The binder covers a small, mostly helical patch near the N-terminus of a cyclic nucleotide-binding protein from Gammaproteobacteria. Leucines, isoleucines and an alanine make much of this surface hydrophobic, with an arginine and several acidic residues alongside. Everything said here about structures and binding comes from computational prediction, not measurement.

The target sequence: MILLEKLALLRTVDIFKNVSDDLLIEVAGRTTEEYAKAGTPIVKKGDLGDILYIISSGKVAIQDGNRILATLGAKQIFGELAVLSPKPRTESVVALENCSLLKLKRFHLFEHMDVNFTISIIDALCQRIRNMAKQIDNLSRKNDQVA

The starting design, a 67-residue minibinder: MEDFSGLTAREALDLLDRYGDLPPDEESDRVMNRIFLAARENGALSDEDRHEIFERALRAWERQQAR

Folding the sequences together gives this model.
């Protein structure tokens, strides 16, 4: 991938939406590419989680054993929470089709951490929490209606 | 011309618009990268000009890929 392609992809990711041009360029320069054939495990449950992945093309499944919990496609990310708050991977991620991925190590994410980047991450996480709270409220209302 | 280190902001923006209108190919992509990177290192450009060139490069690349 050329640098402009990496930049276009990274700026779609919520934790990077409000960062400076220079920071985004530095982060893009630290990403490495990975190609995964369909059926290839990318992340295994129990592995140390120090790599964030961005899907450039293809689809992956988030799995617990043989059970698919979610699917992710182009412009979506996975593994970011383990990078931000390090813990062993709780689920596996497997390529559903041939995938092109960008990888970003935890070290490279934090080597350029400043106040503005930290605020951008906090804002993105806060928005995710609000969305989850709304989903919980919607499910609670549906259960009240059914019951 | 393969040396983009002395471009004015207007020259850089005009070139990016021209390349963004072309079908995607490796040479066009490489030229757009070189223009954008040269502007980043050009001390004669303002921060506002560098940001505009950055945004135009991304939009030009995205426009090219949509074809």
């Amino acid at each position: 991938m050329i640098l402009l392609e990496k930049l276009a992809l990274l700026r779609t990711v919520d934790i990077f939406k409000n960062v400076s041009d220079d920071l985004l360029i530095e982060v893009a320069g630290r990403t490495t590419e990975e190609y995964a054939k369909a059926g290839t495990p990318i992340v295994k449950k129990g592995d140390l989680g120090d790599i964030l992945y961005i899907i450039s093309s293809g689809k992956v499944a988030i799995q617990d054993g043989n059970r698919i919990l979610a699917t992710l496609g182009a412009k979506q990310i996975f593994g970011e929470l383990a990078v931000l708050s390090p813990k062993p991977r709780t689920e596996s991620v497997v390529a559903l089709e041939n995938c092109s991925l960008l990888k970003l190590k935890r070290f490279h994410l934090f080597e350029h951490m400043d106040v503005n980047f930290t605020i951008s991450i906090i804002d993105a996480l806060c928005q995710r929490i609000r969305n989850m709270a709304k989903q919980i409220d919607n499910l609670s209302r549906k259960n009240d209606q059914v019951a | 011309m393969e040396d983009f280190s002395g471009l004015t902001a207007r020259e850089a923006l005009d070139l990016l618009d021209r390349y963004g209108d072309l079908p995607p190919d490796e040479e066009s992509d490489r030229v757009m990268n070189r223009i954008f990177l040269a502007a980043r290192e050009n001390g004669a450009l303002s921060d506002e000009d560098r940001h505009e060139i950055f945004e135009r490069a991304l939009r030009a690349w995205e426009r090219q890929q949509a074809r």

The binder meets the patch with its second and third helices. Helix 2 lies against the target's Ile2, Leu3, Leu4 and Leu7 and reaches across to Asp22 and Ile25. Helix 3 shares some of that surface and also covers the target's Glu5, Ala8, Arg11 and Asp21. In each round, a script mutates the running best, which is initially the starting design.

## Round 1: L58Y

What does L58Y do to binding? It weakens predicted binding sharply. The binder's Leu58, on helix 3, nestles among the target's Leu4, Leu7, Ala8 and Arg11. With tyrosine there, the binder can no longer be placed reliably on the target. A long, rigid ring with a polar tip is probably too much for a space that suits leucine, and the mutation is discarded.

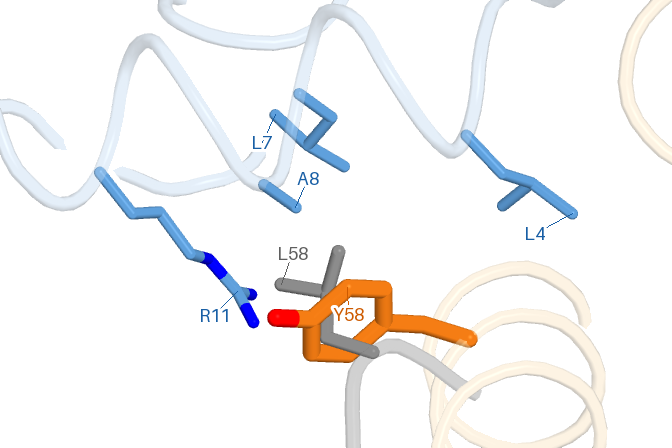
L58Y beside the target's Leu4, Leu7, Ala8 and Arg11, with the old side chain in gray, the new one in orange and target residues in blue. These views use one predicted model apiece and draw its polar contacts as dashes; the text follows the consensus of the predictions, so the two can differ.

## Round 2: H51N and R59D

Is the H51N and R59D variant predicted to strengthen or weaken binding? It is predicted to weaken it greatly. On helix 3, the binder's His51 rests against the target's Asp21 and hydrogen bonds to it, while Arg59 has no consistent partner. The variant yields no trustworthy bound structure. Asparagine may be too short to keep the hydrogen bond, or the charge reversal at 59 may hurt. The two effects cannot be separated, and neither mutation is kept.

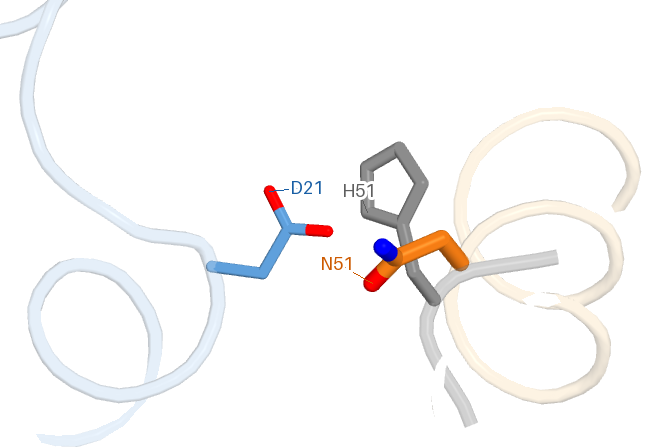
H51N shown with the target's Asp21.

## Round 3: F54Y

Would dropping F54Y from the panel mean missing a better binder? No, predicted binding falls steeply, so it can go. The binder's Phe54, on helix 3, sits against the target's Leu7, Asp21 and Ile25. Tyrosine adds just a hydroxyl, yet the whole binding arrangement becomes uncertain. The site may lack room for that group, or may bury it without a good hydrogen-bonding partner.

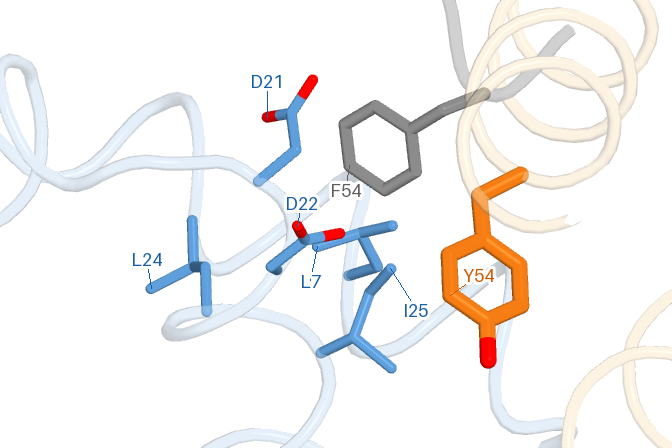
F54Y among the target's Leu7, Asp21, Asp22, Leu24 and Ile25.

## Round 4: F54L

Does the F54L variant bind more tightly than the running best? No, its computed binding is weaker. Leucine still touches the target's Asp21, but gives up phenylalanine's contacts with Leu7 and Ile25. Being hydrophobic is apparently not enough here, because the side chain also needs the reach to meet those two residues. Phe54 stays.

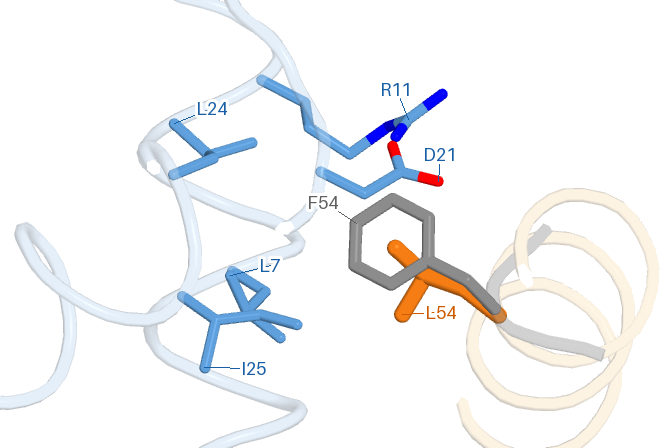
F54L with the target's Leu7, Arg11, Asp21, Leu24 and Ile25.

## Round 5: N33Y and L58M

True or false: N33Y with L58M would cost the binder some of its binding? True, and the predicted loss is large. The binder's Asn33, on helix 2, touches the target's Ile2 and Leu4 and hydrogen bonds to the Leu4 backbone. Tyrosine removes that amide, while methionine puts a longer, more flexible chain in Leu58's place by the target's Leu7 and Ala8. No convincing complex emerges. Either mutation could be responsible, and both are set aside.

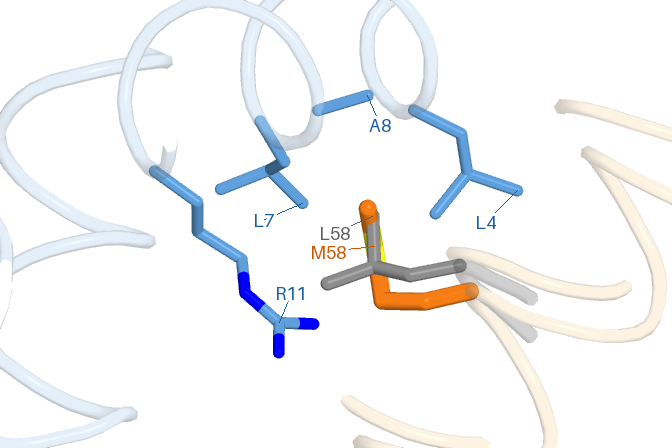
L58M beside the target's Leu4, Leu7, Ala8 and Arg11.

## Round 6: N33M and F54S

What do N33M and F54S do to binding? Together they weaken it severely in the prediction, leaving the binder without a well-defined position. Methionine cannot reproduce Asn33's hydrogen bond to the target backbone, and serine is too small and polar to replace Phe54 against the target's Leu7 and Ile25. The pair plausibly removes an anchor from each helix, though their shares of the damage are unknown. The starting design remains the running best.

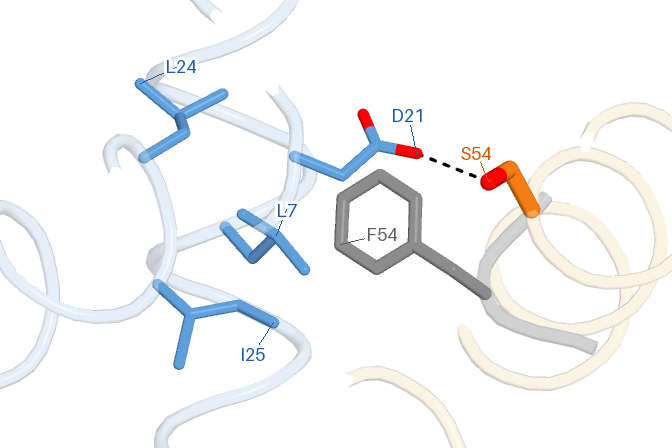
F54S with the target's Leu7, Asp21, Leu24 and Ile25.

## Round 7: F54L and E55Y

Is F54L combined with E55Y predicted to strengthen or weaken binding? To weaken it, by a wide margin. The binder's Glu55, on helix 3, forms a salt bridge with the target's Arg11 but also lies near the like-charged Asp21. Tyrosine removes both attraction and repulsion, and the variant has no dependable binding mode. Since F54L alone does less harm, losing the salt bridge or adding a bulky ring probably compounds the poorer packing. Neither mutation goes forward.

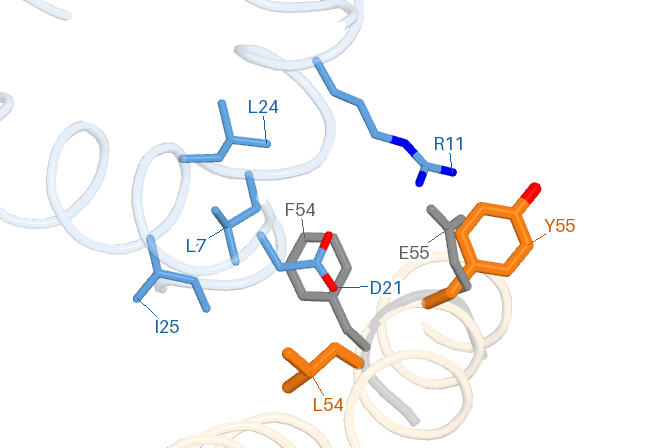
F54L and E55Y laid onto the earlier design's pose, with the target's Leu7, Arg11, Asp21, Leu24 and Ile25.

## Round 8: E26P and N33Q

Would dropping the E26P and N33Q variant mean missing a better binder? Yes, it is predicted to bind better, and it becomes the running best. Gln33 keeps asparagine's contacts with the target's Ile2 and Leu4, adds Leu3, and hydrogen bonds to the backbones of both Leu3 and Leu4. Elsewhere on helix 2, the binder's Met32 picks up the target's Leu4, while Phe36 loses touch with the target's Ile25.

Glutamine's extra methylene seems to bring its amide within reach of more target backbone. Position 26 has no stable target contact before or after, but proline could help by stiffening the start of helix 2, so the credit belongs to the pair.

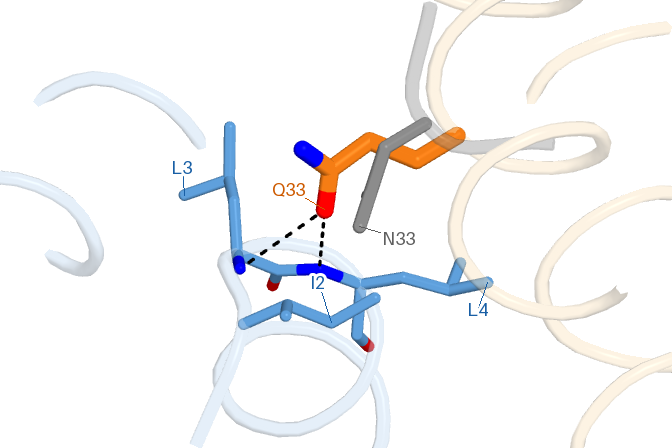
N33Q beside the target's Ile2, Leu3 and Leu4.

## Round 9: W61F

Does the W61F variant bind more tightly than the running best? Yes, its modelled binding is tighter, and W61F is carried forward with E26P and N33Q. Going into this round, the binder's Trp61 on helix 3 lies against the target's Leu4, Glu5 and Ala8. Phenylalanine touches the same residues, so the contacts alone do not explain the gain. Its smaller ring may simply settle more comfortably against the target helix.

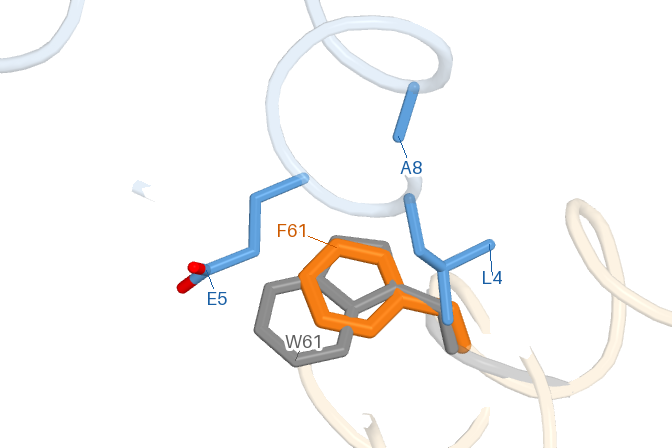
W61F with the target's Leu4, Glu5 and Ala8.

## Round 10: G20A and R30L

True or false: G20A with R30L would cost the binder some of its binding? False, predicted binding stays about level. Position 20, on the binder's helix 1, makes no lasting target contact as glycine or alanine. On helix 2, Arg30 leans on the target's Ile2, and leucine does likewise, presumably standing in for the hydrocarbon part of arginine. With no clear gain, the pair is not adopted.

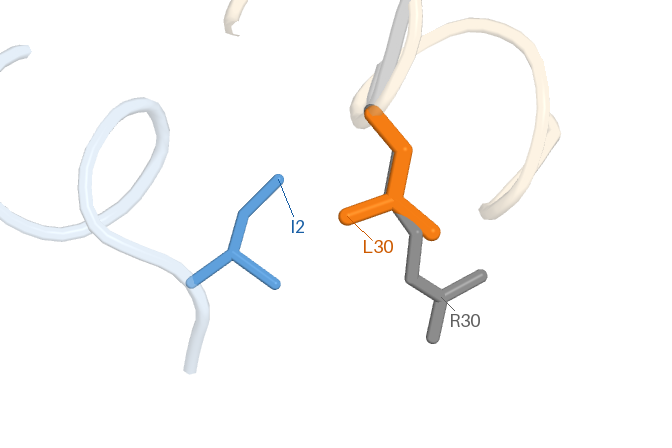
R30L beside the target's Ile2.

## Round 11: D29S and R30L

What do D29S and R30L do to binding? Nothing notable, as predicted binding holds steady. The binder's Asp29, on helix 2, sits near the target's Glu5, another negative charge. Serine removes that pairing and only grazes the target's Ile2 and Leu4, while Leu30 maintains the Ile2 contact. The repulsion may cost little to begin with, perhaps because water screens it. The running best is unchanged.

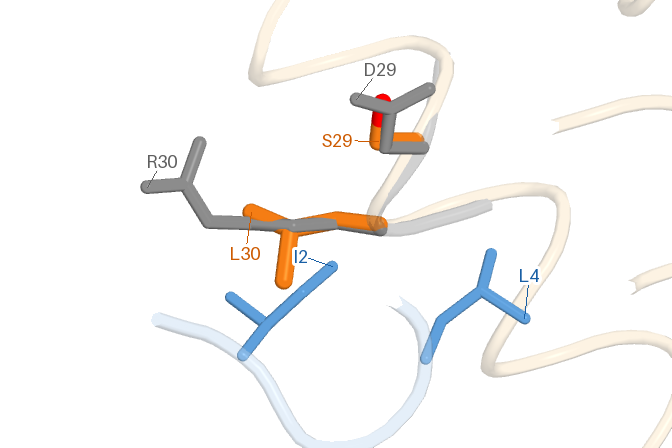
D29S and R30L with the target's Ile2 and Leu4.

## Round 12: R30L and L58I

Is the R30L and L58I variant predicted to strengthen or weaken binding? Neither, it comes out about the same. Leu30 still meets the target's Ile2, and Ile58 preserves leucine's contacts with the target's Leu7, Ala8 and Arg11. Elsewhere, the binder's Leu37 gains the target's Leu3, its Asp29 is no longer close to the target's Glu5, and its Gln33 loses packing against the target's Leu4. These shifts may be minor or may cancel, and the variant is not kept.

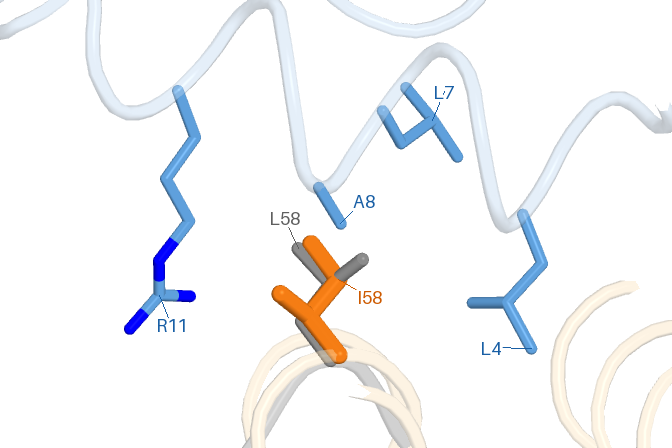
L58I among the target's Leu4, Leu7, Ala8 and Arg11.

## Round 13: L58I

Would leaving out L58I on its own mean missing a better binder? No, it is expected to bind about equally well, so Leu58 stays. Both isomers fit against the target's Leu7, Ala8 and Arg11. Set beside the tyrosine result, this suggests that the site suits a compact aliphatic side chain and cares little where it branches.

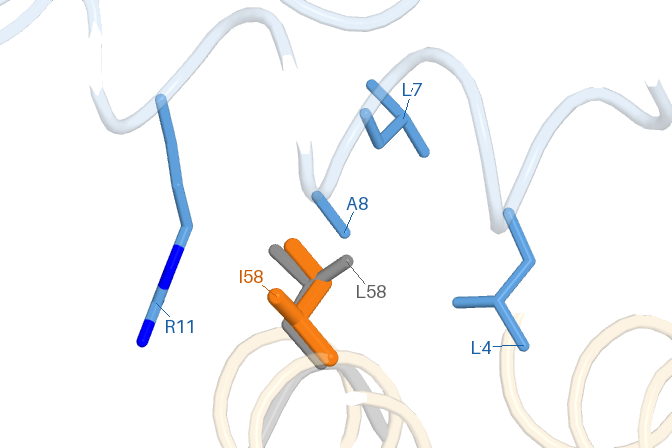
L58I shown with the target's Leu4, Leu7, Ala8 and Arg11.

## Round 14: P24K and R59A

Does the P24K and R59A variant bind more tightly than the running best? No, computed binding is essentially unchanged. Position 24, in a binder loop, has no regular target contact either way. Alanine at 59 removes a positive charge near the target's Arg11, and the binder's Leu37 gains a contact with the target's Leu3. Both look helpful, yet the pair brings no net benefit and is left behind.

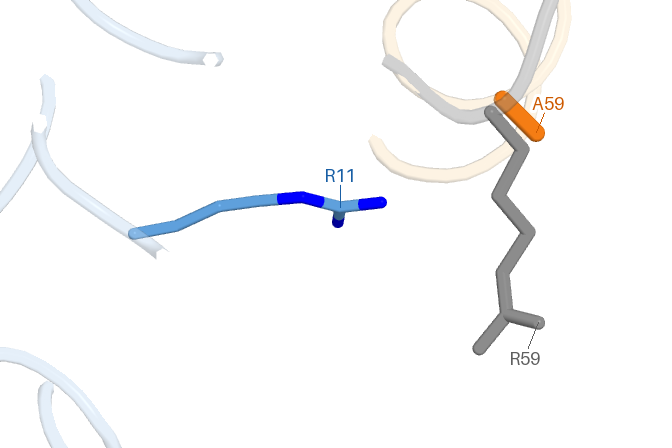
R59A shown with the target's Arg11.

## Round 15: S28A

True or false: S28A would cost the binder some of its binding? False, binding is predicted to stay much as it was. Neither serine nor alanine at this helix 2 position engages the target. Alanine generally favors helices, but any such benefit does not show here, and the binder keeps Ser28.

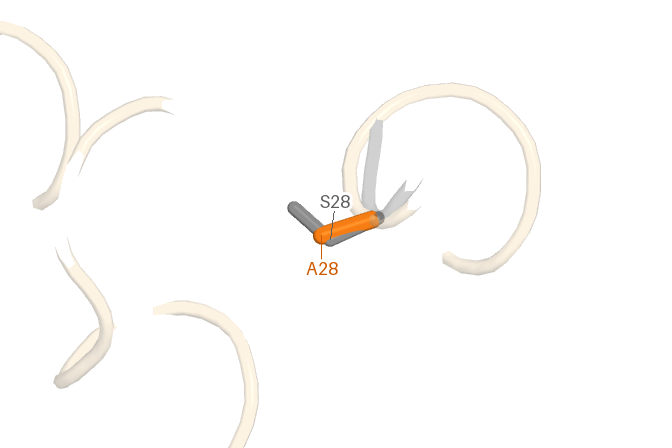
S28A on the binder, with no target residue close enough to be drawn.

## Round 16: R30L

What does R30L alone do to binding? Nothing of note in the prediction. Arginine and leucine both rest against the target's Ile2. In agreement with the paired mutations earlier, this contact appears to need no positive charge and to gain nothing from a more hydrophobic residue. Arg30 remains.

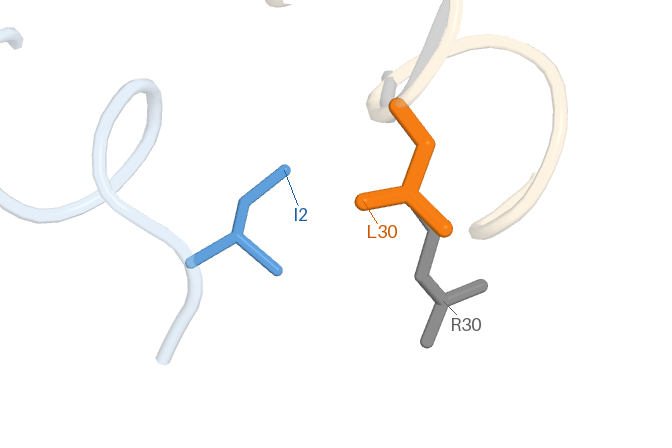
R30L next to the target's Ile2.

## What this target wants

The best design overall carries E26P, N33Q and W61F. It has a confidently modelled interface and is predicted to bind far better than the starting design.

Its sequence: MEDFSGLTAREALDLLDRYGDLPPDPESDRVMQRIFLAARENGALSDEDRHEIFERALRAFERQQAR

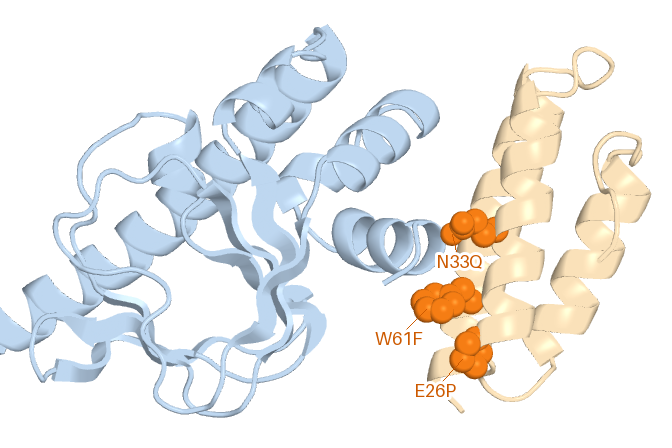
The whole final complex, with the target in pale blue, the binder in pale orange and side chains that differ from the start as orange spheres.

The predictions favor a hydrophobic center with carefully sized side chains. Binder position 54 does best with phenylalanine, which spans the target's Leu7 and Ile25. Position 58 takes leucine or isoleucine, and position 61 prefers phenylalanine to tryptophan. The binder's Met32 and Phe36, never mutated here, complete the packing around the target's Leu4.

Around that center, the favored design offers matched polar partners. Its Gln33, introduced together with Pro26, hydrogen bonds to the backbone of the target's Leu3 and Leu4. Its His51 and Arg40 pair with the target's Asp21 and Asp22 respectively, and its Glu55 and Glu62 form salt bridges with the target's Arg11. None of these is tested by a single mutation, so their individual worth is an inference.

The predictions argue against tyrosine at binder position 54 or 58, and against shrinking Phe54. With less certainty, since the mutations come in pairs, they also discourage giving up the amide at 33, the histidine at 51 or the acid at 55. The substitutions tried at 20, 24, 28, 29 and 30, and alanine at 59, make little difference. What the predictions reward is a snug hydrophobic fit over the target's Leu4, Leu7, Ala8 and Ile25, with the surrounding hydrogen bonds and salt bridges intact.